Nanobody against a DUF3227 domain-containing protein from Candidatus Bathyarchaeota: working through the swaps one by one

The target is a DUF3227 domain-containing protein from the archaeon Candidatus Bathyarchaeota, and the binder is a nanobody. Residues are numbered straight along each chain.

Target sequence: MTETEELFNNILIEAIDEGLLILSESGREVVYFHLHNFYGLKKEDIPKNLVTFLNCIRKIFGSGAFVIEKSIIRTLYKKIGLEFSEKEEYDFIKCLDALKEHFRKGL

Starting nanobody: QVQLVESGGGLVQPGGRLRLSCAASGFTVSNGLTQWYRQSPGTERELVAAIAGSKGTTDYGDSVKGRFTISRDNAKTTVYLEMNSLKPEDTATYYCSAFARRGPYWGRGTQVTVSS

Structure prediction before any mutation:
């Protein structure tokens, strides 16, 4: 993993951490508990296992998971200096892949 | 012991209004995620509206955007769904959901019927 990839992944972990606060601090900890105990995934490993992370939150929240996904994306946009549009529809994986590529090129 | 009780459903004509209430006990609504879902027979539950976090950020399903408004009253531990310009397609059982200590909790639902 390159230094650029490692930096982006750290920013993404921060965005996940902050984005989950829409659940409150205790709600965030429940998500991390589920992720670790039912999916074997630690917080620091989420960037390399995004599909697993997404499956976990979609199992917990059902169709309402998009609210959490959007919160994470919004936070990530802010952290990398891009404007987020509340009116756009975001695909979580596609969006994060595009942001990673943008971050790599913009360095 | 999280309990959610929905109320305010009923029969209304197309173009009408209703206000649904979700009274929560054993759960504070001030900084968590509360959602309204709806379900018609033979379909899956679909998200209608959500209110989340200390800022009270809102989100809506596409079919209700611009017509429905979610809000909350933290002092009364109640979340509301203001429904305007109702259509026959809005006919469903409406459920309140809250995420708390052990995962999502659901109310029993309140029926909304939009018919002439």
């Amino acid at each position: 993993m390159t230094e650029t990839e490692e930096l982006f992944n750290n920013i993404l972990i921060e965005a996940i951490d902050e984005g989950l606060l829409i659940l409150s601090e205790s709600g965030r900890e429940v998500v991390y508990f589920h992720l670790h105990n039912f999916y074997g995934l630690k917080k620091e490993d989420i960037p390399k296992n995004l599909v697993t992370f997404l499956n976990c939150i979609r199992k917990i929240f059902g169709s309402g998971a998009f609210v959490i996904e959007k919160s994470i994306i919004r936070t990530l946009y802010k952290k990398i200096g891009l404007e987020f549009s509340e009116k756009e529809e975001y695909d979580f994986i596609k969006c994060l892949d595009a942001l990673k590529e943008h971050f790599r090129k913009g360095l | 012991q999280v309990q959610l009780v929905e109320s305010g459903g009923g029969l209304v004509q197309p173009g009408g209004r209703l206000r649904l209430s979700c009274a929560a006990s054993g759960f504070t609504v001030s900084n968590g995620l509360t959602q309204w879902y709806r379900q018609s027979p033979g379909t899956e539950r679909e998200l209608v509206a959500a209110i989340a976090g200390s800022k009270g950020t809102t989100d809506y399903g596409d079919s209700v955007k611009g017509r429905f408004t979610i809000s909350r009253d933290n002092a009364k531990t109640t979340v509301y769904l203001e429904m305007n310009s109702l259509k026959p397609e809005d006919t469903a059982t409406y459920y309140c959901s809250a995420f708390a200590r052990r995962g999502p909790y659901w109310g029993r639902g309140t029926q909304v019927t939009v018919s002439s």

Every structure and every binding outcome below was computed, not measured, and any of them may be mistaken.

The first variant made two swaps in the starting nanobody, Q to P at position 35 (CDR1) and F to L at position 99 (CDR3). Following them, the complex with the target was predicted to be less stable, by a plain margin. In the baseline, binder F99 sat against target G27, V30, I60 and F61, while Q35 only grazed G64 and V67. The variant's pose was too uncertain to read new contacts from. A smaller side chain at 99 may have filled the greasy patch less well, but with two swaps together neither can be blamed. The starting design stayed the baseline.

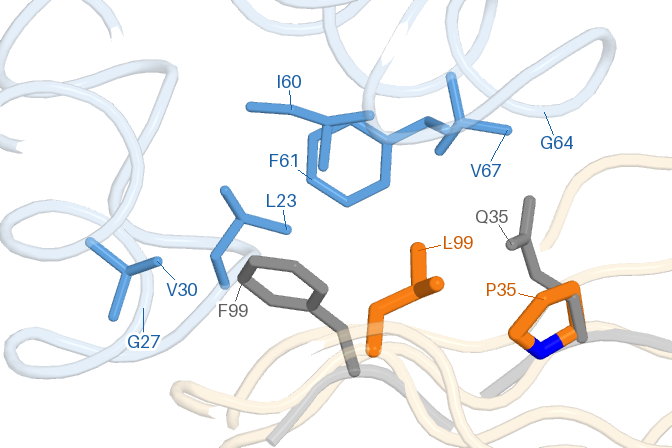
Q to P at position 35 and F to L at position 99, laid onto the earlier design's pose, with the old side chains gray, the new ones orange and target residues including G27, V30, F61 and G64 blue. Each close-up shows one of several predicted models, with close polar atoms joined by dashes; the text counts only contacts that most of the models share.

Next came L to T at position 33, in CDR1. Logged that swap, and predicted affinity for the target was far worse. L33 had been nestled against target L23 and F61, both hydrophobic. No trustworthy pose came back for T33. The likely reason is polarity: threonine is smaller and carries a hydroxyl, a poor trade for leucine's oily side chain among such neighbors. The baseline didn't change.

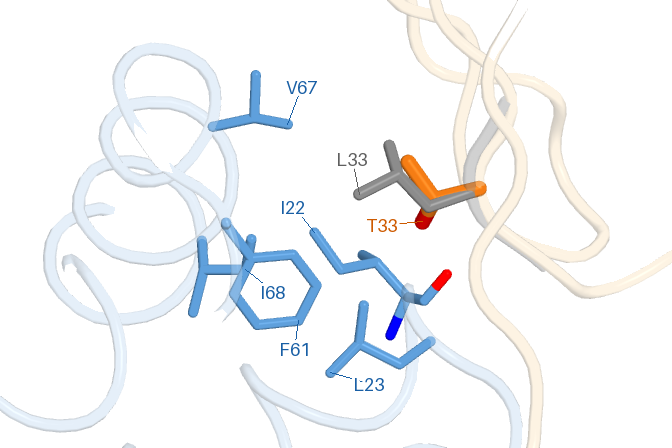
L to T at position 33, laid onto the earlier design's pose, near target L23, F61 and I68.

The same position was then given a different residue, L to S at position 33. In silico, this swap should lower affinity for the target, and by a lot. The contacts at stake were again those of L33 with target L23 and F61, and again the variant's placement was too unsure to describe. Serine is smaller still and just as polar in character, so the same inference holds: this spot seems to need a hydrophobic side chain. The starting design remained the baseline.

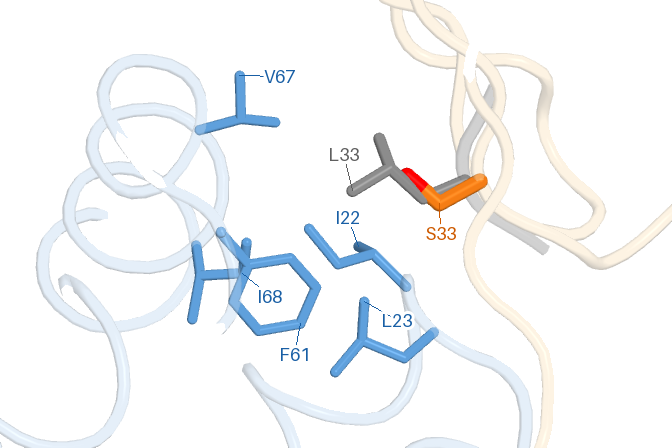
L to S at position 33, laid onto the earlier design's pose, near target L23, F61 and I68.

The fourth variant carried A to I at position 50, in CDR2. Following this swap, the complex with the target was predicted to be much less stable. A50 had made only slight contact with target V67. Isoleucine is hydrophobic too, so polarity isn't the problem; its extra bulk probably is, though the model gave no firm pose to confirm that. The baseline stayed put.

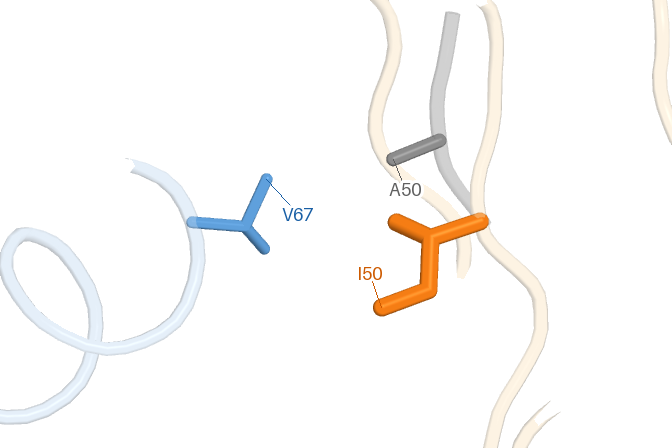
A to I at position 50, with target V67.

Then F to L at position 99 was tried alone. Logged the swap, and predicted affinity for the target was plainly worse. This separates it from the proline of the first variant: leucine at 99 was unfavorable by itself. F99 had covered target G27, V30, I60 and F61, and the new contacts couldn't be read with confidence. Leucine is still hydrophobic but smaller and not aromatic, so it may have left part of that patch poorly filled. F99 was kept.

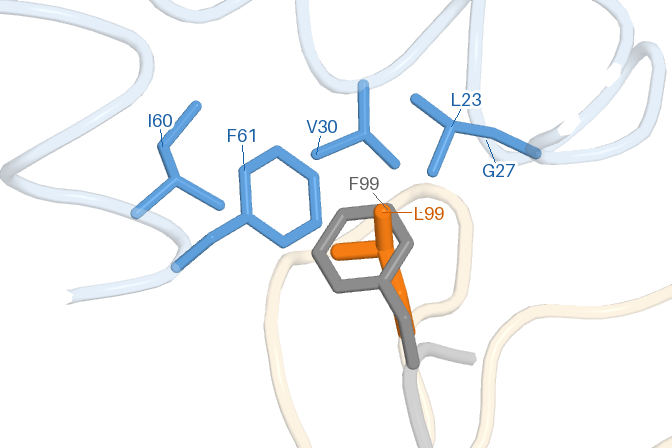
F to L at position 99, with target G27, V30, I60 and F61.

Back in CDR1, the next swap was N to D at position 31. In silico, it should lower affinity for the target, again by a plain margin. N31 had lightly brushed target L21, I22, L23 and S24. Aspartate is about the same size as asparagine but negatively charged, and a charge beside mostly hydrophobic residues is a plausible cost. The pose was too doubtful to show more, and the baseline kept its asparagine.

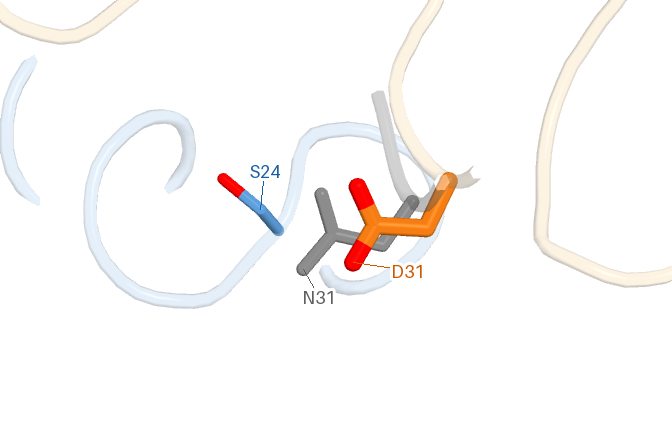
N to D at position 31, with target S24.

One residue along, the variant had G to V at position 32. Following the swap, the complex with the target was predicted to be far less stable. G32 had touched target I22 and L23 only lightly. Valine would suit those neighbors chemically, so the likelier trouble is size, since glycine has no side chain and valine adds a branched one. No dependable pose was available to test that. The baseline was unchanged.

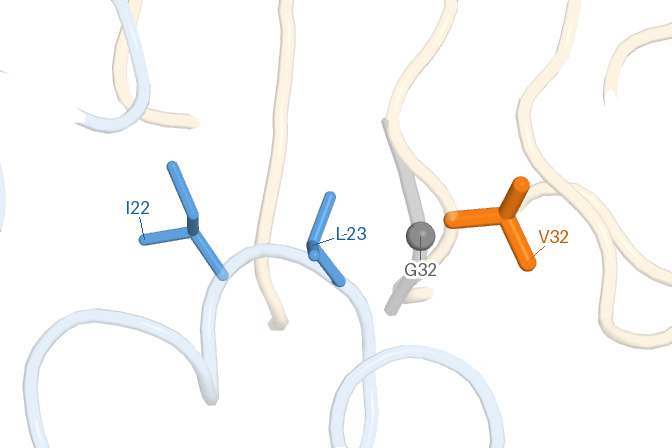
G to V at position 32, laid onto the earlier design's pose, with target I22 and L23.

The eighth variant paired Q to F at position 35 with F to M at position 99. Logged both swaps, and predicted affinity for the target was plainly improved. Where Q35 had grazed target G64 and V67, F35 settled firmly against both and against F61. M99 kept G27, V30 and F61 but gave up I60. Nearby, binder L33 moved from F61 to I22 and I68, and D59 lost its contact with F66. Replacing a polar side chain with a hydrophobic one at 35 probably helped, but no variant separated the two swaps. F35 and M99 were both carried into the new baseline.

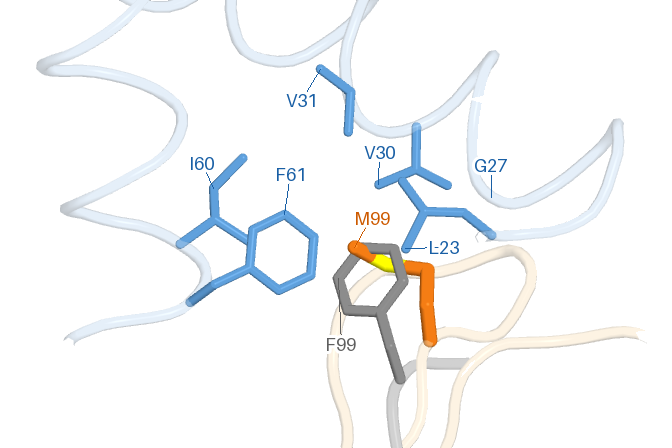
F to M at position 99, with target G27, V30, I60 and F61.

On that baseline, G to S at position 103 in CDR3 was tested. In silico, the swap should lower affinity for the target, by a plain margin. G103 had touched target V30 lightly, and S103 did the same. The one recorded loss was a hydrogen bond from the backbone of binder R45 to target S63. These contacts don't really explain the drop. G103 was retained.

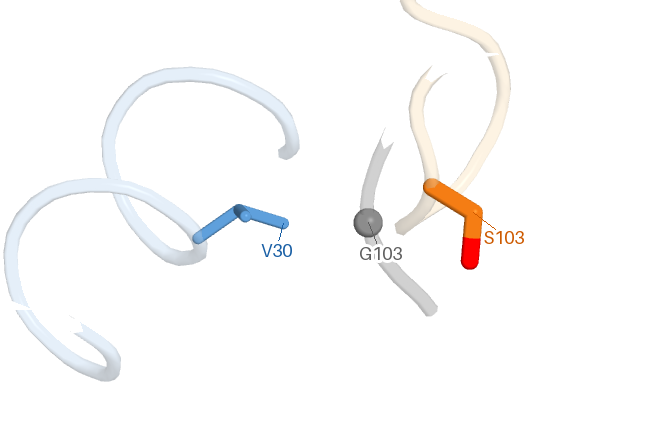
G to S at position 103, with target V30.

A larger residue went in at the same place, G to I at position 103. Following the swap, the complex with the target was predicted to be far less stable. The light touch on target V30 was all the glycine had offered, and no reliable pose emerged for I103. Isoleucine should be compatible with valine, so bulk is the more likely problem. The baseline still had G103.

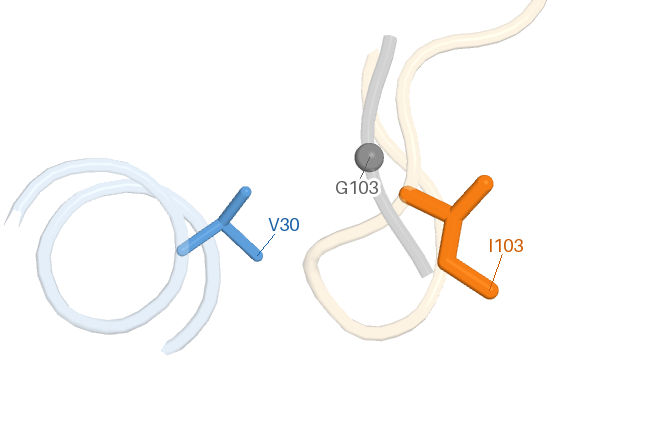
G to I at position 103, laid onto the earlier design's pose, with target V30.

Two CDR1 swaps came next, G to A at position 32 and F to H at position 35. Logged the pair, and predicted affinity for the target was far worse. F35 had been pressed against target F61, G64 and V67, while G32 only skimmed I22, L23 and S24. Histidine is more polar than phenylalanine, which may suit that patch less. Still, the swaps came together and the pose was uncertain, so the blame can't be divided. Neither was kept.

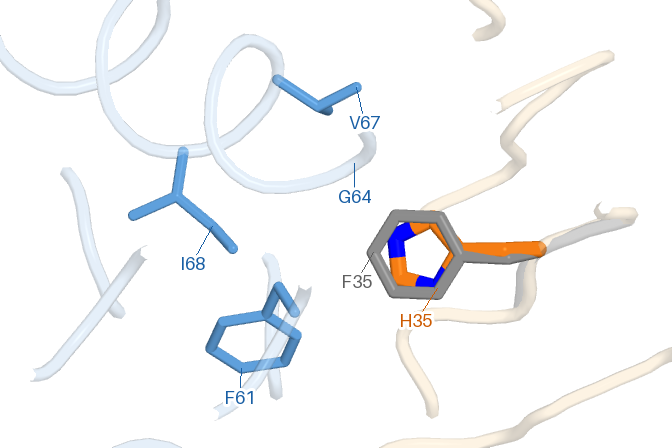
F to H at position 35, laid onto the earlier design's pose, with target F61, G64 and V67.

Position 31 was revisited with N to F. In silico, this swap should lower affinity for the target by a large margin. N31 had lightly touched target I22 and S24. Phenylalanine carries no charge, so the drop can't be put down to charge as it might for aspartate; here the much larger side chain is the likelier cause. The model offered no settled pose for F31. The baseline kept N31.

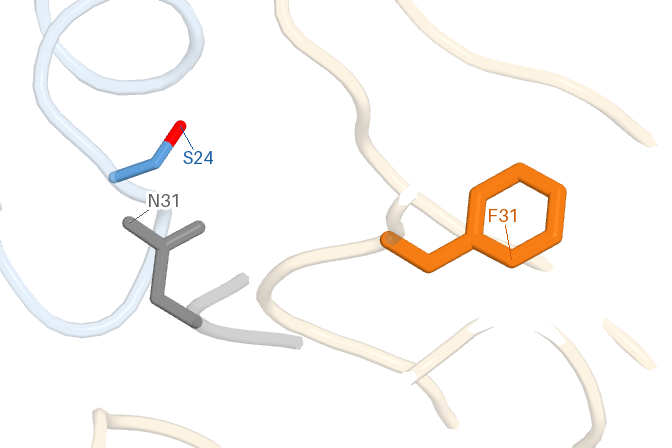
N to F at position 31, laid onto the earlier design's pose, with target S24.

The next variant combined A to M at position 50 with A to Q at position 100. Following these swaps, the complex with the target was predicted to be much less stable. In this baseline A50 rested against target V67, and A100 of CDR3 just met V30. Both replacements are bigger than alanine, so crowding is a fair guess, but the pose was unclear and the two effects can't be split. Both alanines stayed.

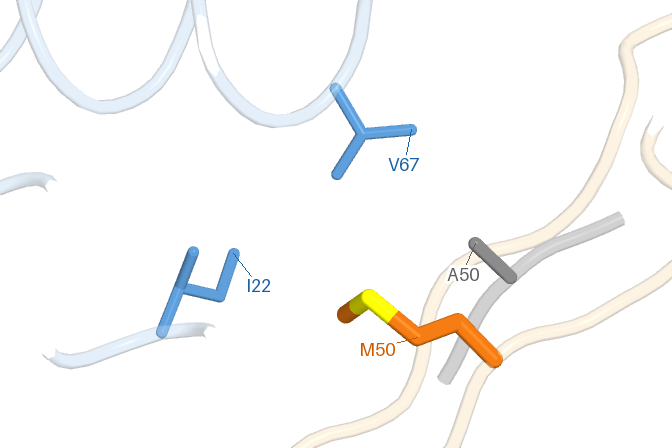
A to M at position 50, with target I22 and V67.

Then came F to L at position 35. Logged the swap, and predicted affinity for the target was maintained, about level with the baseline. That is curious given the contacts: L35 only skimmed target G64, where F35 had held F61, G64 and V67. Binder L33 also lost I22, L47 lost F66, and the R45 backbone hydrogen bond to S63 disappeared. The contacts don't explain why so little changed, though it suggests an aromatic ring isn't essential at 35. With no gain, F35 stayed in the baseline.

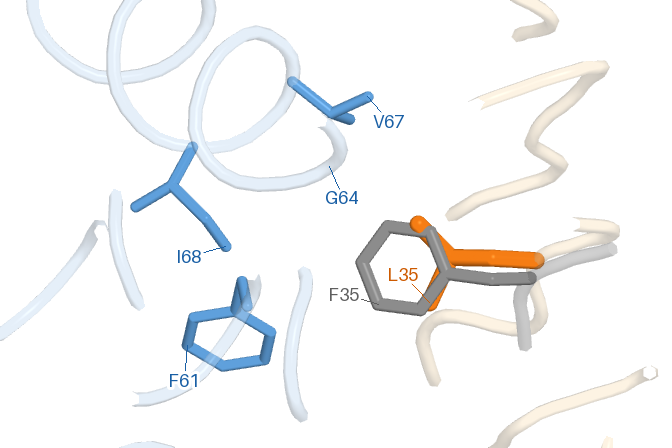
F to L at position 35, with target F61, G64 and V67.

In CDR3, the swap was P to L at position 104. In silico, it should raise affinity for the target, by a plain margin. P104 had merely touched target I60, whereas L104 lay against F61. Binder D59 also gained contact with F66 and V67, while R45's backbone hydrogen bond to S63 was lost. More hydrophobic contact with F61 is the likely benefit. L104 joined F35 and M99 in the new baseline.

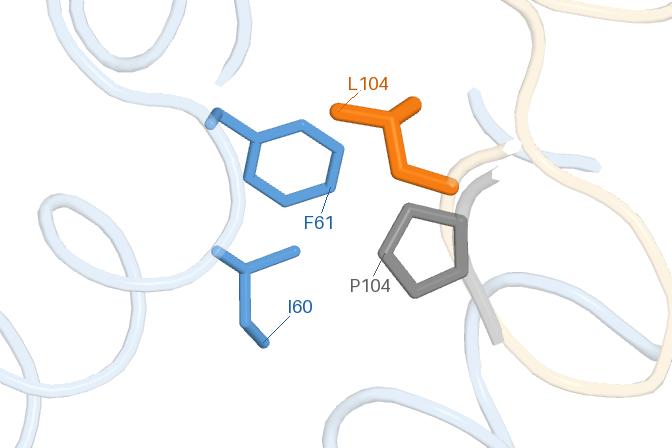
P to L at position 104, with target I60 and F61.

The next pair was N to S at position 31 and A to Y at position 100. Following them, the complex with the target was predicted to be far less stable. S31 kept light contact with target I22 and S24 and reached L21, much as asparagine had. Y100 found no lasting partner, where A100 had touched V30, and D59 lost F66. The large tyrosine may have been hard to accommodate, but the two swaps weren't tested apart. The baseline was left alone.

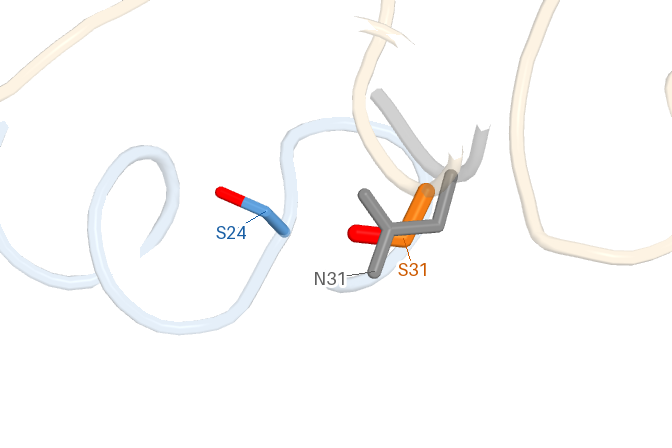
N to S at position 31, with target S24.

Position 35 came up again with F to M. Logged the swap, and predicted affinity for the target was plainly improved. M35 still lay against target F61 but gave up G64. Binder L33 regained F61 and lost I22 and I68. Methionine is hydrophobic yet more flexible than phenylalanine, which may have let it share the space around F61 more easily. M35 replaced F35 in the baseline, alongside M99 and L104.

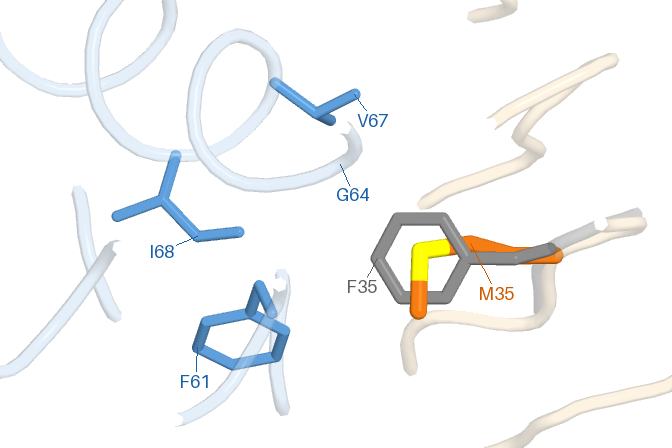
F to M at position 35, with target F61, G64, V67 and I68.

The last variant combined D to R at position 59, in CDR2, with A to G at position 100. In silico, the swaps should lower affinity for the target by a large margin. D59 had formed a salt bridge with target K70 and rested against F66. Arginine would set a positive charge near a positive lysine, a likely penalty. The pose was uncertain, and the smaller change at 100 can't be excluded as a contributor. The baseline stood.

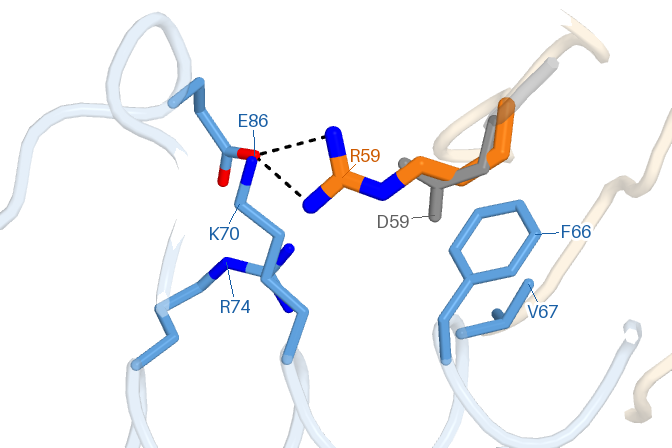
D to R at position 59, with target F66, K70 and R74.

The overall best was therefore the nanobody with M35, M99 and L104, predicted to bind far better than the starting design, with moderate confidence in its interface.

Final nanobody: QVQLVESGGGLVQPGGRLRLSCAASGFTVSNGLTMWYRQSPGTERELVAAIAGSKGTTDYGDSVKGRFTISRDNAKTTVYLEMNSLKPEDTATYYCSAMARRGLYWGRGTQVTVSS

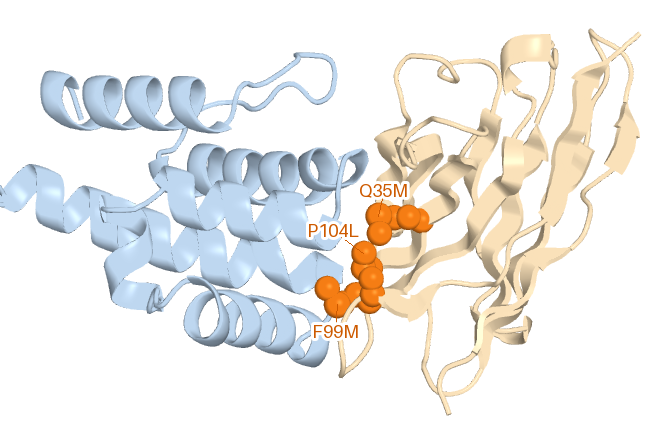
The whole final complex, with the target pale blue, the binder pale orange and the side chains that differ from the start shown as orange spheres.

What this target seems to want is a hydrophobic surface centered on its F61. The predictions favor leucine at binder position 33, where both small polar replacements did badly, and methionine at 35, with phenylalanine workable. They favor leucine over proline at 104. At 99, leucine was worse than phenylalanine; methionine did well, but only arrived with a change at 35. Keep D59 for its predicted salt bridge with target K70, although the test of arginine there was not a clean one. Avoid bulk at 32, 50 and 103, where valine or isoleucine was predicted to be costly, and be wary of even serine at 103. Leave N31 alone, since charge and large size both looked unfavorable, while serine was only tried alongside another swap. Alanine at 100 is the cautious choice, as every alternative came paired with something else. Binder Y37, L47 and A52 also touch the target in the final model, but they were never varied, so their importance is untested.